Engineer: The target site is a chemical patchwork. Target helices offer greasy and aromatic side chains such as L7, Y11, V18, Y119 and L120. A target strand running from L101 to R105 has backbone free to pair. Charges sit nearby: D99 and D118 are acidic, while K124 and R155 are basic. A binder has to cover grease without stranding those polar groups. The target is RecA from an Acidobacteriota bacterium, possibly a single domain of it.

Target sequence: MRYTCTLASIYMRHLSLVKSLSHLQEEQKHSEEVALDAVGIALTRGTLSEFFGGASSGRTSLALNLLAKLTALGEVCAVVDSCDAFDPCSAAKSGVTLDSLLWVRCGGNLEQAFTAADYLVQAKGFGAVWLNLGGLPMQKLRMVPRTYWYRYRTRIKETPTLFVVTSEEPVAGSAAHRSFEIVRKDTVWSGLGRYKLLREFHLGLYSRKHFYGPQTAAKIEFDYSDV

The binder is an 84-residue miniprotein.

Starting binder sequence: MRFFLFSIDFRDDKNAFEGAGFDDDDDDDDDPDEDVVYFFVSFLSRLFNIFQKAIDDDDNDPEAVDFLLKIFFDAEIYFEEFFR

In silico complex, binder last:
């Protein structure tokens, strides 16, 4: 079957474009810190950060805001979806450029989620790797050896990658450079009854690593205007 | 709003290309093959840049390199099958 010669010719032309784009991307300098302006914090590239809180705390919305910022800058990000909690439509409405996102589905398997995240951080070029532990039993998560967390930290050190973990309780211990408890303060809705739309979360962020750091109250907005 | 999203089922070694349209501009430039070619070229180019660094790193686990290469090859296969 020789139709592959024509497709291969088209593909090799596109690979020539890949080499040209790679050269341009290498000239782009990475900011060492990435600001999350909505919540008044900054994350340091090459570090592990955790956002923990209850299922409706807003921890996922905060992770999506990070992905939105990075993908809007043209960076490729990955989400490791432990329990099929990722919703591409909600992510797009939060501003994530899905064309720059790799979605890894792990079917509720804790070991596979941690392994997928480990493989992705070894790529060393993702803007963010988001390990979403939502839906996994905390009883099992507490038993994860600390060596897994230290290995992630080691693999992303001196790379542009932000490793972000979301969970109900803190899990990363001393491996986390930043550890924030996310507490929902208020919600703002529009519409009536069953047709109302969530417009805003008002969030509190409480740093666990720096007892004397600022407490942050923040507002995260959802944009439905593209309808 | 239109988006294309590449997903991986880590357990089953199955990869999928997903697209959903929320394009309310009713853009009827209706050659989806051209849109898909642009998406894969852009996506593959950025993945190639990322994974080239991983391939060059002798300290990476062989299983991780195999996984990253499989993502790239599976995206290539979807590209070829999509254009028949």
């Amino acid at each position: 079957m020789r139709y592959t010669c024509t497709l291969a010719s088209i593909y090799m032309r596109h690979l020539s474009l890949v080499k040209s784009l790679s050269h341009l991307q290498e000239e782009q300098k990475h900011s060492e810190e990435v600001a999350l302006d909505a919540v008044g914090i900054a994350l340091t590239r090459g570090t592990l950060s955790e956002f923990f809180g209850g299922a409706s705390s807003g921890r996922t919305s905060l992770a999506l805001n990070l992905l939105a910022k990075l993908t809007a800058l043209g960076e490729v990000c990955a989400v490791v979806d432990s329990c099929d909690a990722f919703d591409p439509c909600s992510a797009a409405k939060s501003g994530v450029t899905l064309d720059s996102l790799l979605w890894v589905r792990c079917g509720g398997n804790l070991e596979q989620a941690f392994t997928a995240a480990d493989y992705l951080v070894q790529a060393k070029g993702f803007g963010a790797v988001w390990l979403n532990l939502g839906g996994l039993p905390m009883q099992k998560l507490r038993m994860v050896p600390r060596t897994y967390w230290y290995r992630y930290r080691t693999r992303i050190k001196e790379t542009p990658t932000l490793f972000v973990v979301t969970s109900e309780e803190p899990v990363a211990g001393s491996a986390a450079h930043r550890s924030f408890e996310i507490v929902r303060k208020d919600t703002v809705w529009s519409g009536l009854g069953r047709y109302k739309l969530l417009r805003e979360f008002h969030l509190g962020l409480y740093s666990r690593k720096h007892f004397y750091g600022p407490q942050t109250a923040a507002k995260i907005e959802f944009d439905y205007s593209d309808v | 709003m239109r988006f294309f999203l590449f997903s991986i089922d880590f357990r089953d070694d199955k990869n999928a290309f997903e697209g959903a349209g929320f394009d309310d501009d009713d853009d009827d430039d209706d050659d989806p093959d051209e849109d898909v070619v642009y998406f894969f070229v852009s996506f593959l180019s950025r993945l190639f840049n990322i994974f080239q660094k991983a391939i060059d790193d002798d300290d990476n686990d062989p299983e991780a390199v195999d996984f990253l290469l499989k993502i790239f090859f599976d995206a290539e296969i979807y590209f070829e099958e999509f254009f028949r």

How does it meet the site?

Analyst: In the model, binder strand residues F6 and I8 pair backbone to backbone with target W103 and R105. Two binder helices cover the greasy surface, with I50 and F51 in the first and F67 and L68 in the second. At the rim, binder D57 and D61 form salt bridges with target K124 and R155. The structures are modelled, and each effect on binding comes from a computed interface score rather than an experiment, so whether any version really binds is unknown. This start is the first template, and a mutation is carried forward only if it beats the template.

Engineer: Step 1 is F4N/L44W. In the template, F4 sits in a loop and its backbone hydrogen-bonds to target D99. L44, on the first helix, packs against target Y11. What happens?

Analyst: The modelled interaction gets weaker, so the template stays. N4 keeps a backbone link to D99, but W44 merely comes near target L15. Losing leucine's greasy contact with Y11 may contribute, though the pair is not tested separately.

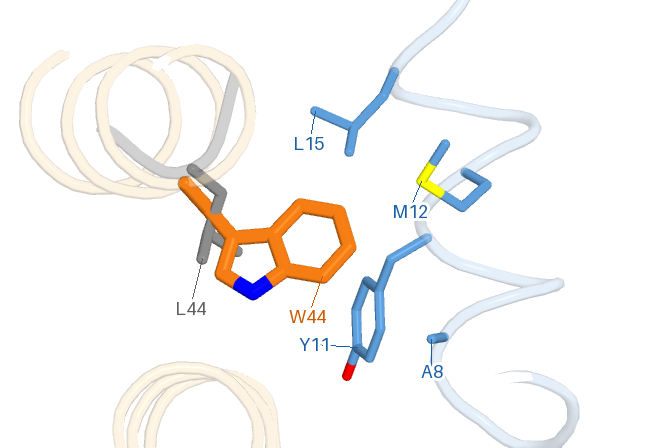
The L44W mutation, with the old side chain gray, the new one orange, and target residues A8, Y11, M12 and L15 blue. These views use one predicted model apiece and draw its polar contacts as dashes; the text follows the consensus of the predictions, so the two can differ.

Engineer: Step 2 is V37I alone. V37 is at the start of the first helix, only loosely near target H14. Does a slightly larger greasy side chain matter there?

Analyst: Hardly: predicted binding is about level with the template, which is kept. I37 ends up loosely near target I10, the pose shifts, and binder I8 loses its packing on target V104. The residue is marginal before and after, which probably explains the small effect.

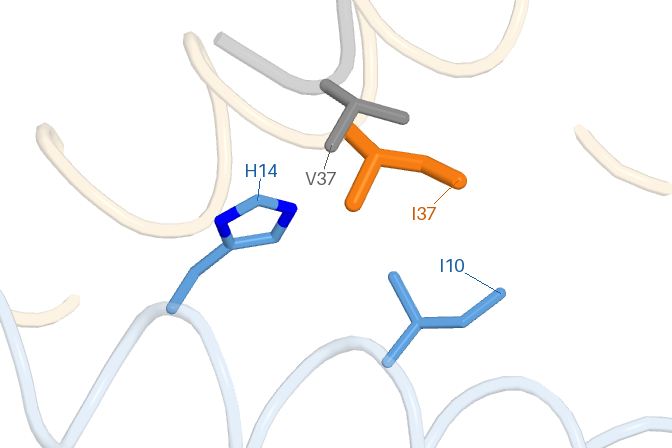
The V37I mutation beside target residues I10 and H14.

Engineer: Step 3 is R11T. R11 is in a loop, where its backbone hydrogen-bonds to target Q112 and the residue also packs there. What does threonine do?

Analyst: The prediction shows no clear change, and R11 stays in the template. T11 has only light contact around target R105, C106, G107 and Q112. Elsewhere, binder D9 gains a salt bridge with R105, and F4 and F43 pick up packing on target Y3 and L7. Those gains may offset what is lost at Q112.

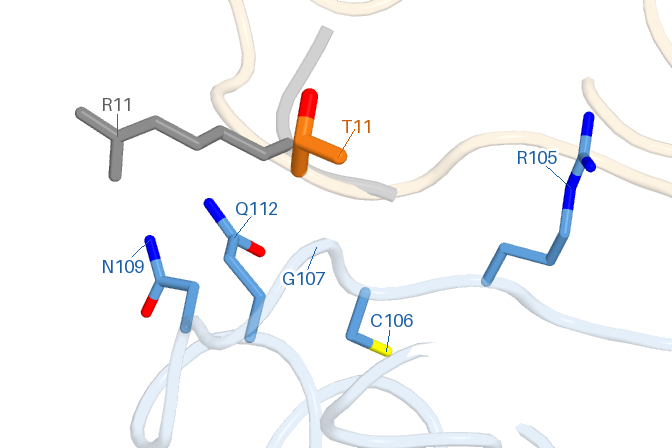
The R11T mutation near target residues R105, C106, G107, N109 and Q112.

Engineer: Step 4 is F39S. F39 is on the first helix, with its aromatic ring packed against target D99. How does a small polar side chain compare?

Analyst: This one is predicted to improve binding, and S39 enters the template. The serine hydrogen-bonds to D99 and still packs on it. The pose shifts too: F4 gains backbone pairing with D99, while F3 loses packing on target P88 and I71 loses it on L102. A likely reason is polarity, since serine can satisfy an acid that a phenyl ring cannot.

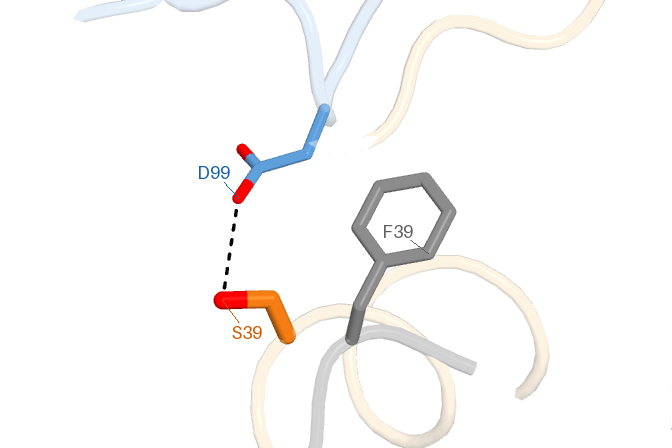
The F39S mutation at target residue D99.

Engineer: Step 5 is S7M/R46Y/D61Y. S7, on the binder strand, packs on target W103. R46, on the first helix, hydrogen-bonds to S100 and to the backbones of G74 and D99, and packs on V76. D61, in the loop between the helices, forms a salt bridge with R155 and hydrogen-bonds to Q122, although it also sits close to the like-charged D118. Can larger side chains take over?

Analyst: Predicted binding falls sharply, and the template is unchanged. The model no longer places the binder reliably, so there are no new contacts to interpret. Tyrosine carries neither arginine's positive charge nor aspartate's negative one, so the lost salt bridge to R155 is a plausible part of the cost. The share due to each mutation is unknown.

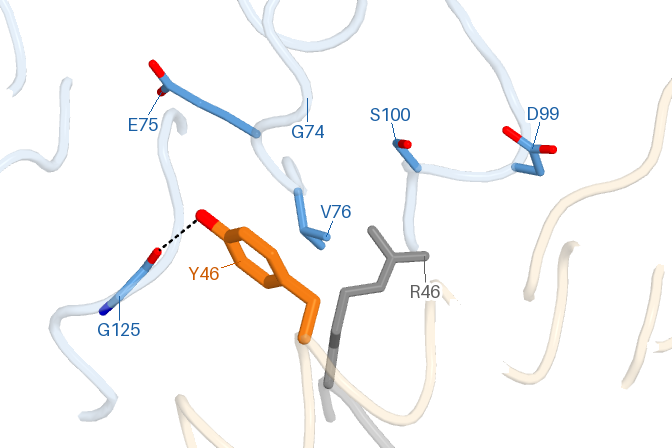
The R46Y mutation near target residues G74, E75, V76, D99, S100 and G125.

Engineer: Step 6 is S39G/F67M/F72W. S39 hydrogen-bonds to target D99. On the second helix, F67 packs on Y119 and L120, and F72 packs on L7. What is the effect of changing all three?

Analyst: The modelled interaction weakens, and none of the three is kept. G39 only brushes D99, M67 still packs on Y119 and L120, and W72 has no steady partner on the target. Binder R11 and V41 also lose packing, on G107 and H14. Glycine has no side chain to replace serine's hydrogen bond, which may account for some of the loss, but the step does not isolate it.

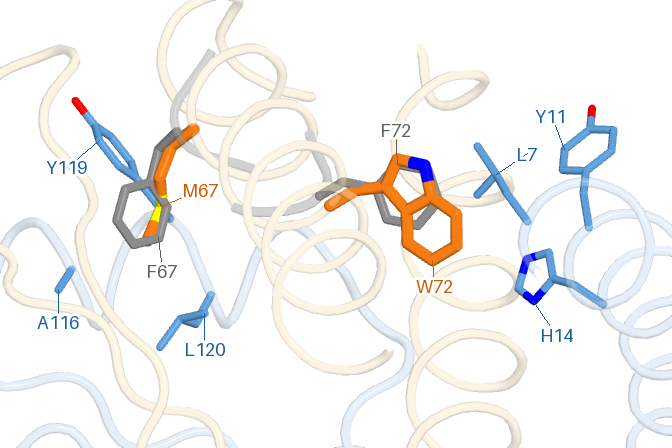
The F67M and F72W mutations near target residues L7, Y11, H14, A116, Y119 and L120.

Engineer: Step 7 is A64L/E80K. A64, on the second helix, packs on target Y119 and Q122. E80, farther along that helix, is only lightly near T6. Does more grease at 64 help?

Analyst: No, the pair is predicted to impair binding, and the template stands. L64 keeps the same partners and K80 is still just near T6. The visible losses are next door: D57 gives up its salt bridge with K124, and N60 its hydrogen bond to the backbone of Q122. Leucine's extra bulk may disturb that loop, but E80K changes at the same time.

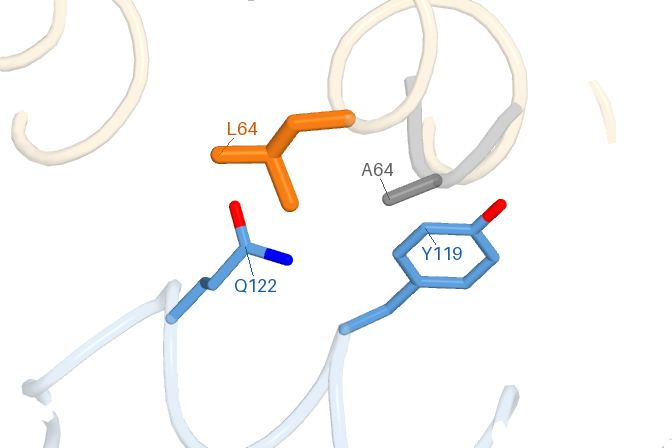
The A64L mutation beside target residues Y119 and Q122.

Engineer: Step 8 is V41S/Q52T/F72V. V41, on the first helix, packs on target H14 and V18. Q52, on the same helix, has no steady contact, and F72 packs on L7. Does trimming these side chains cost anything?

Analyst: Very little, by this prediction: the result is about even, and the template does not change. S41 loses its target contacts, T52 makes none, and V72 packs on Y11 instead of L7. The site seems to tolerate the set as a whole, though opposing effects within it could be hidden.

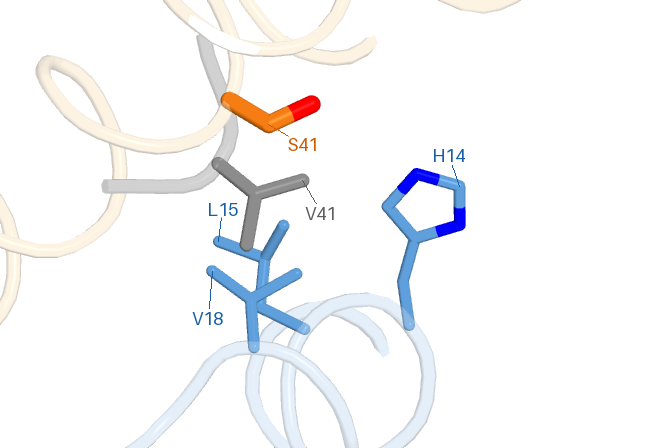
The V41S mutation near target residues H14, L15 and V18.

Engineer: Step 9 is F3Q/I8F. F3, in the loop before the binder strand, packs on target L98. I8, on the strand, packs on L102 and V104 while its backbone pairs with W103 and R105. What does this swap of greasy and polar do?

Analyst: The modelled interaction gets stronger, and both mutations join the template. Q3 packs on T97 and L98, and its side chain hydrogen-bonds to the backbone of L98. F8 keeps the strand pairing but not the side-chain packing on L102 and V104. Elsewhere, I50, F67 and I71 gain contacts with F126, A116 and L102, while F10 loses V104. Glutamine's ability to hydrogen-bond is a likely help, but the two mutations arrive together.

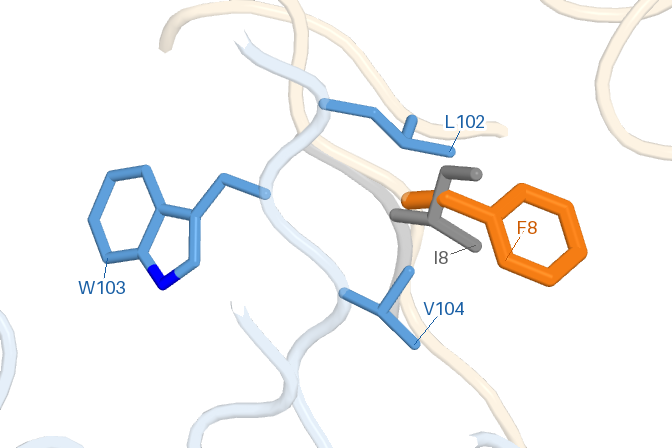
The I8F mutation near target residues L102, W103 and V104.

Engineer: Step 10 is F43W/F51Y/L68H. All three template residues are greasy and sit on the helices: F43 packs on target S100 and L101, F51 on A123 and F126, and L68 on A123. How do the replacements fare?

Analyst: Much worse. The predicted complex loses its dependable pose, so new contacts cannot be read, and the template remains as it was. Each replacement is more polar than the residue it displaces, which probably suits these greasy contacts poorly. Which one does the most damage is unresolved.

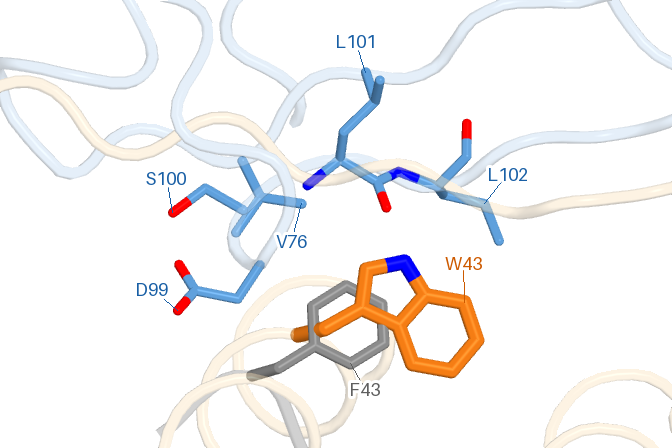
The F43W mutation, with the variant laid onto the earlier design's pose, near target residues V76, D99, S100, L101 and L102.

Engineer: Step 11 is F67E alone. F67, on the second helix, packs on target A116, Y119 and L120. Can a charged side chain work there?

Analyst: Not according to the model, where binding is strongly impaired, so F67 stays. E67 retains only the contact with Y119, and the pose shifts. F6 loses L102, and D61 loses its backbone hydrogen bond to Q122. New contacts from L44 and S45 do not make up for this. The likely reason is that a negative charge is a poor substitute for an aromatic ring on a largely greasy patch.

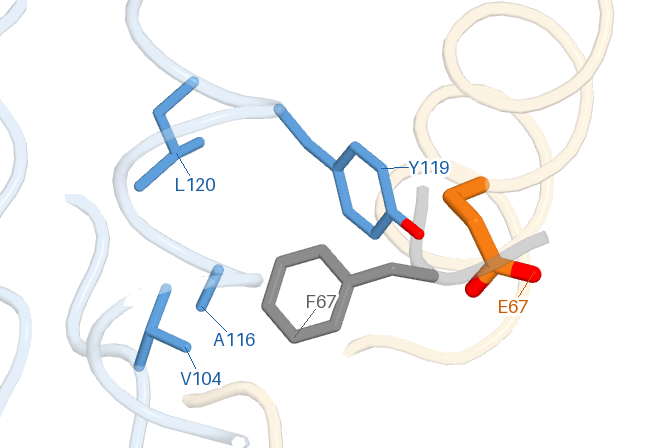
The F67E mutation near target residues V104, A116, Y119 and L120.

Engineer: Step 12 is Q3E/F6M/F8Q. Q3 packs on target T97 and L98 and hydrogen-bonds to the backbone of L98. F6 packs on L102, and the backbones of F6 and F8 pair with the target strand. Does the edge survive these changes?

Analyst: The backbone pairing does, yet predicted binding drops by a large margin and the template is retained. M6 still packs on L102, but E3 loses the hydrogen bond and only hovers near A92, V96, L98 and D99. R46 and F67 also lose contacts, with S100 and A116. Placing a negative charge near acidic D99 is one probable cost, although three mutations share the result.

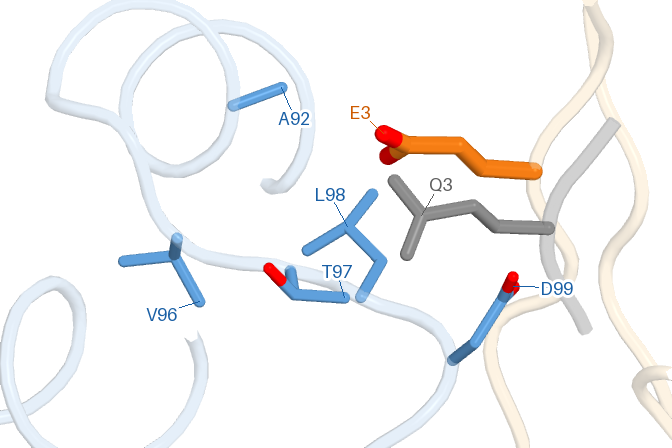
The Q3E mutation near target residues A92, V96, T97, L98 and D99.

Engineer: Step 13 is F10V/N60V/E76L. F10, in a loop, packs on target Q112, T115 and A116, with its backbone paired to R105. The side chain of N60 hydrogen-bonds to the backbone of Q122. E76, on the second helix, has no steady target contact. What do three greasy replacements bring?

Analyst: Together they are predicted to improve binding, and all three enter the template. V10 keeps the backbone pairing and packs on C106 and Q112. V60 gives up the hydrogen bond and sits loosely by Q122. L76 now packs on Y11 and H14, and S7 gains packing on R105. The new greasy contact at 76 is a reasonable candidate for the gain, but nothing here isolates it.

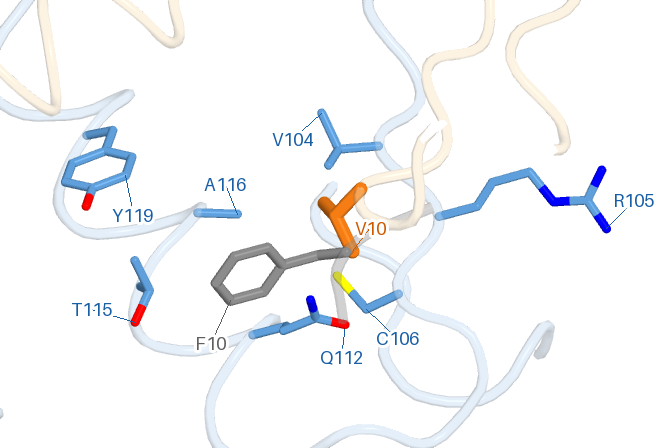
The F10V mutation near target residues V104, R105, C106, Q112, T115, A116 and Y119.

Engineer: Step 14 is F22V/S42N. F22 is in a loop with no steady target contact, and S42, on the first helix, is lightly near target L21 and Q25. Is either position worth changing?

Analyst: The model sees no real difference, so neither mutation is adopted. V22 and N42 make no steady contact with the target. F43 gains packing on L101 and L102, and V60 on Q122, without a clear benefit. Both positions look peripheral, which fits the flat result.

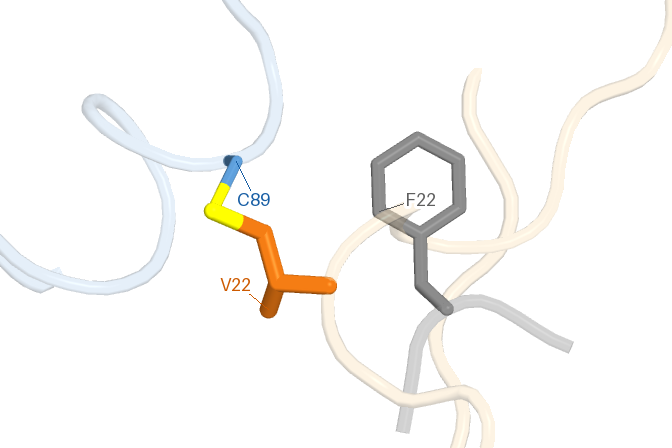
The F22V mutation, with the old binder laid onto the new pose, beside target residue C89.

Engineer: Step 15 is L5A. L5, on the binder strand, packs on target P88, L101 and W103. What does cutting it back to alanine do?

Analyst: Predicted binding stays roughly where it is, and L5 is kept. A5 still packs on P88 and W103 but loses L101. Around it, Q3 loses its hydrogen bond to L98 and F6 trades L102 for D99, while F22 gains C89. The contacts do not clearly explain why the balance comes out even.

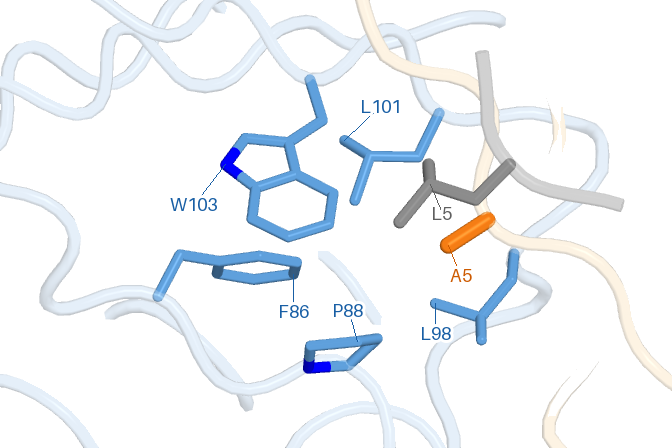
The L5A mutation near target residues F86, P88, L98, L101 and W103.

Engineer: Which design stands at the end?

Analyst: The template from step 13, which carries F3Q/I8F/F10V/F39S/N60V/E76L relative to the start. Its modelled interaction is far stronger than the starting design's, and its predicted interface is confident.

Final binder sequence: MRQFLFSFDVRDDKNAFEGAGFDDDDDDDDDPDEDVVYSFVSFLSRLFNIFQKAIDDDDVDPEAVDFLLKIFFDALIYFEEFFR

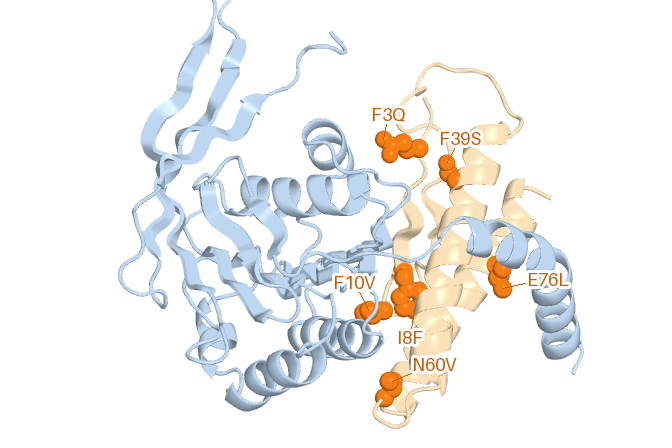
The whole final complex, with the target pale blue, the binder pale orange, and the side chains that differ from the start shown as orange spheres.

Engineer: So what does this target want from a binder?

Analyst: The predictions favor a greasy core with polar groups placed precisely around it. Binder position 67 is the clearest case: it wants a large greasy side chain against target A116, Y119 and L120, and glutamate alone is very costly there. Positions 43, 51 and 68 probably also want to stay greasy, though they are tested only together. Leucine at 76 looks useful against Y11 and H14, with the same caution.

Near target D99, small and polar works best. Serine at 39 beats phenylalanine on its own, while glycine appears only in a weaker combination. At position 3, glutamine arrives in an improved pair and glutamate in a much weaker trio, so a neutral hydrogen-bonding side chain seems the safer choice.

Keep the strand pairing with W103 and R105, but do not rely on it alone, because step 12 preserves it and still falls far behind. Keep R46 for its hydrogen bonds around D99 and S100, and D61 for its salt bridge with R155, since replacing both along with S7 costs the model its pose. Be wary of extra bulk at 64, where leucine comes with a loss, though not in isolation. Positions 5, 11 and 37 tolerate the single changes tried, so they are less promising places to look for large gains.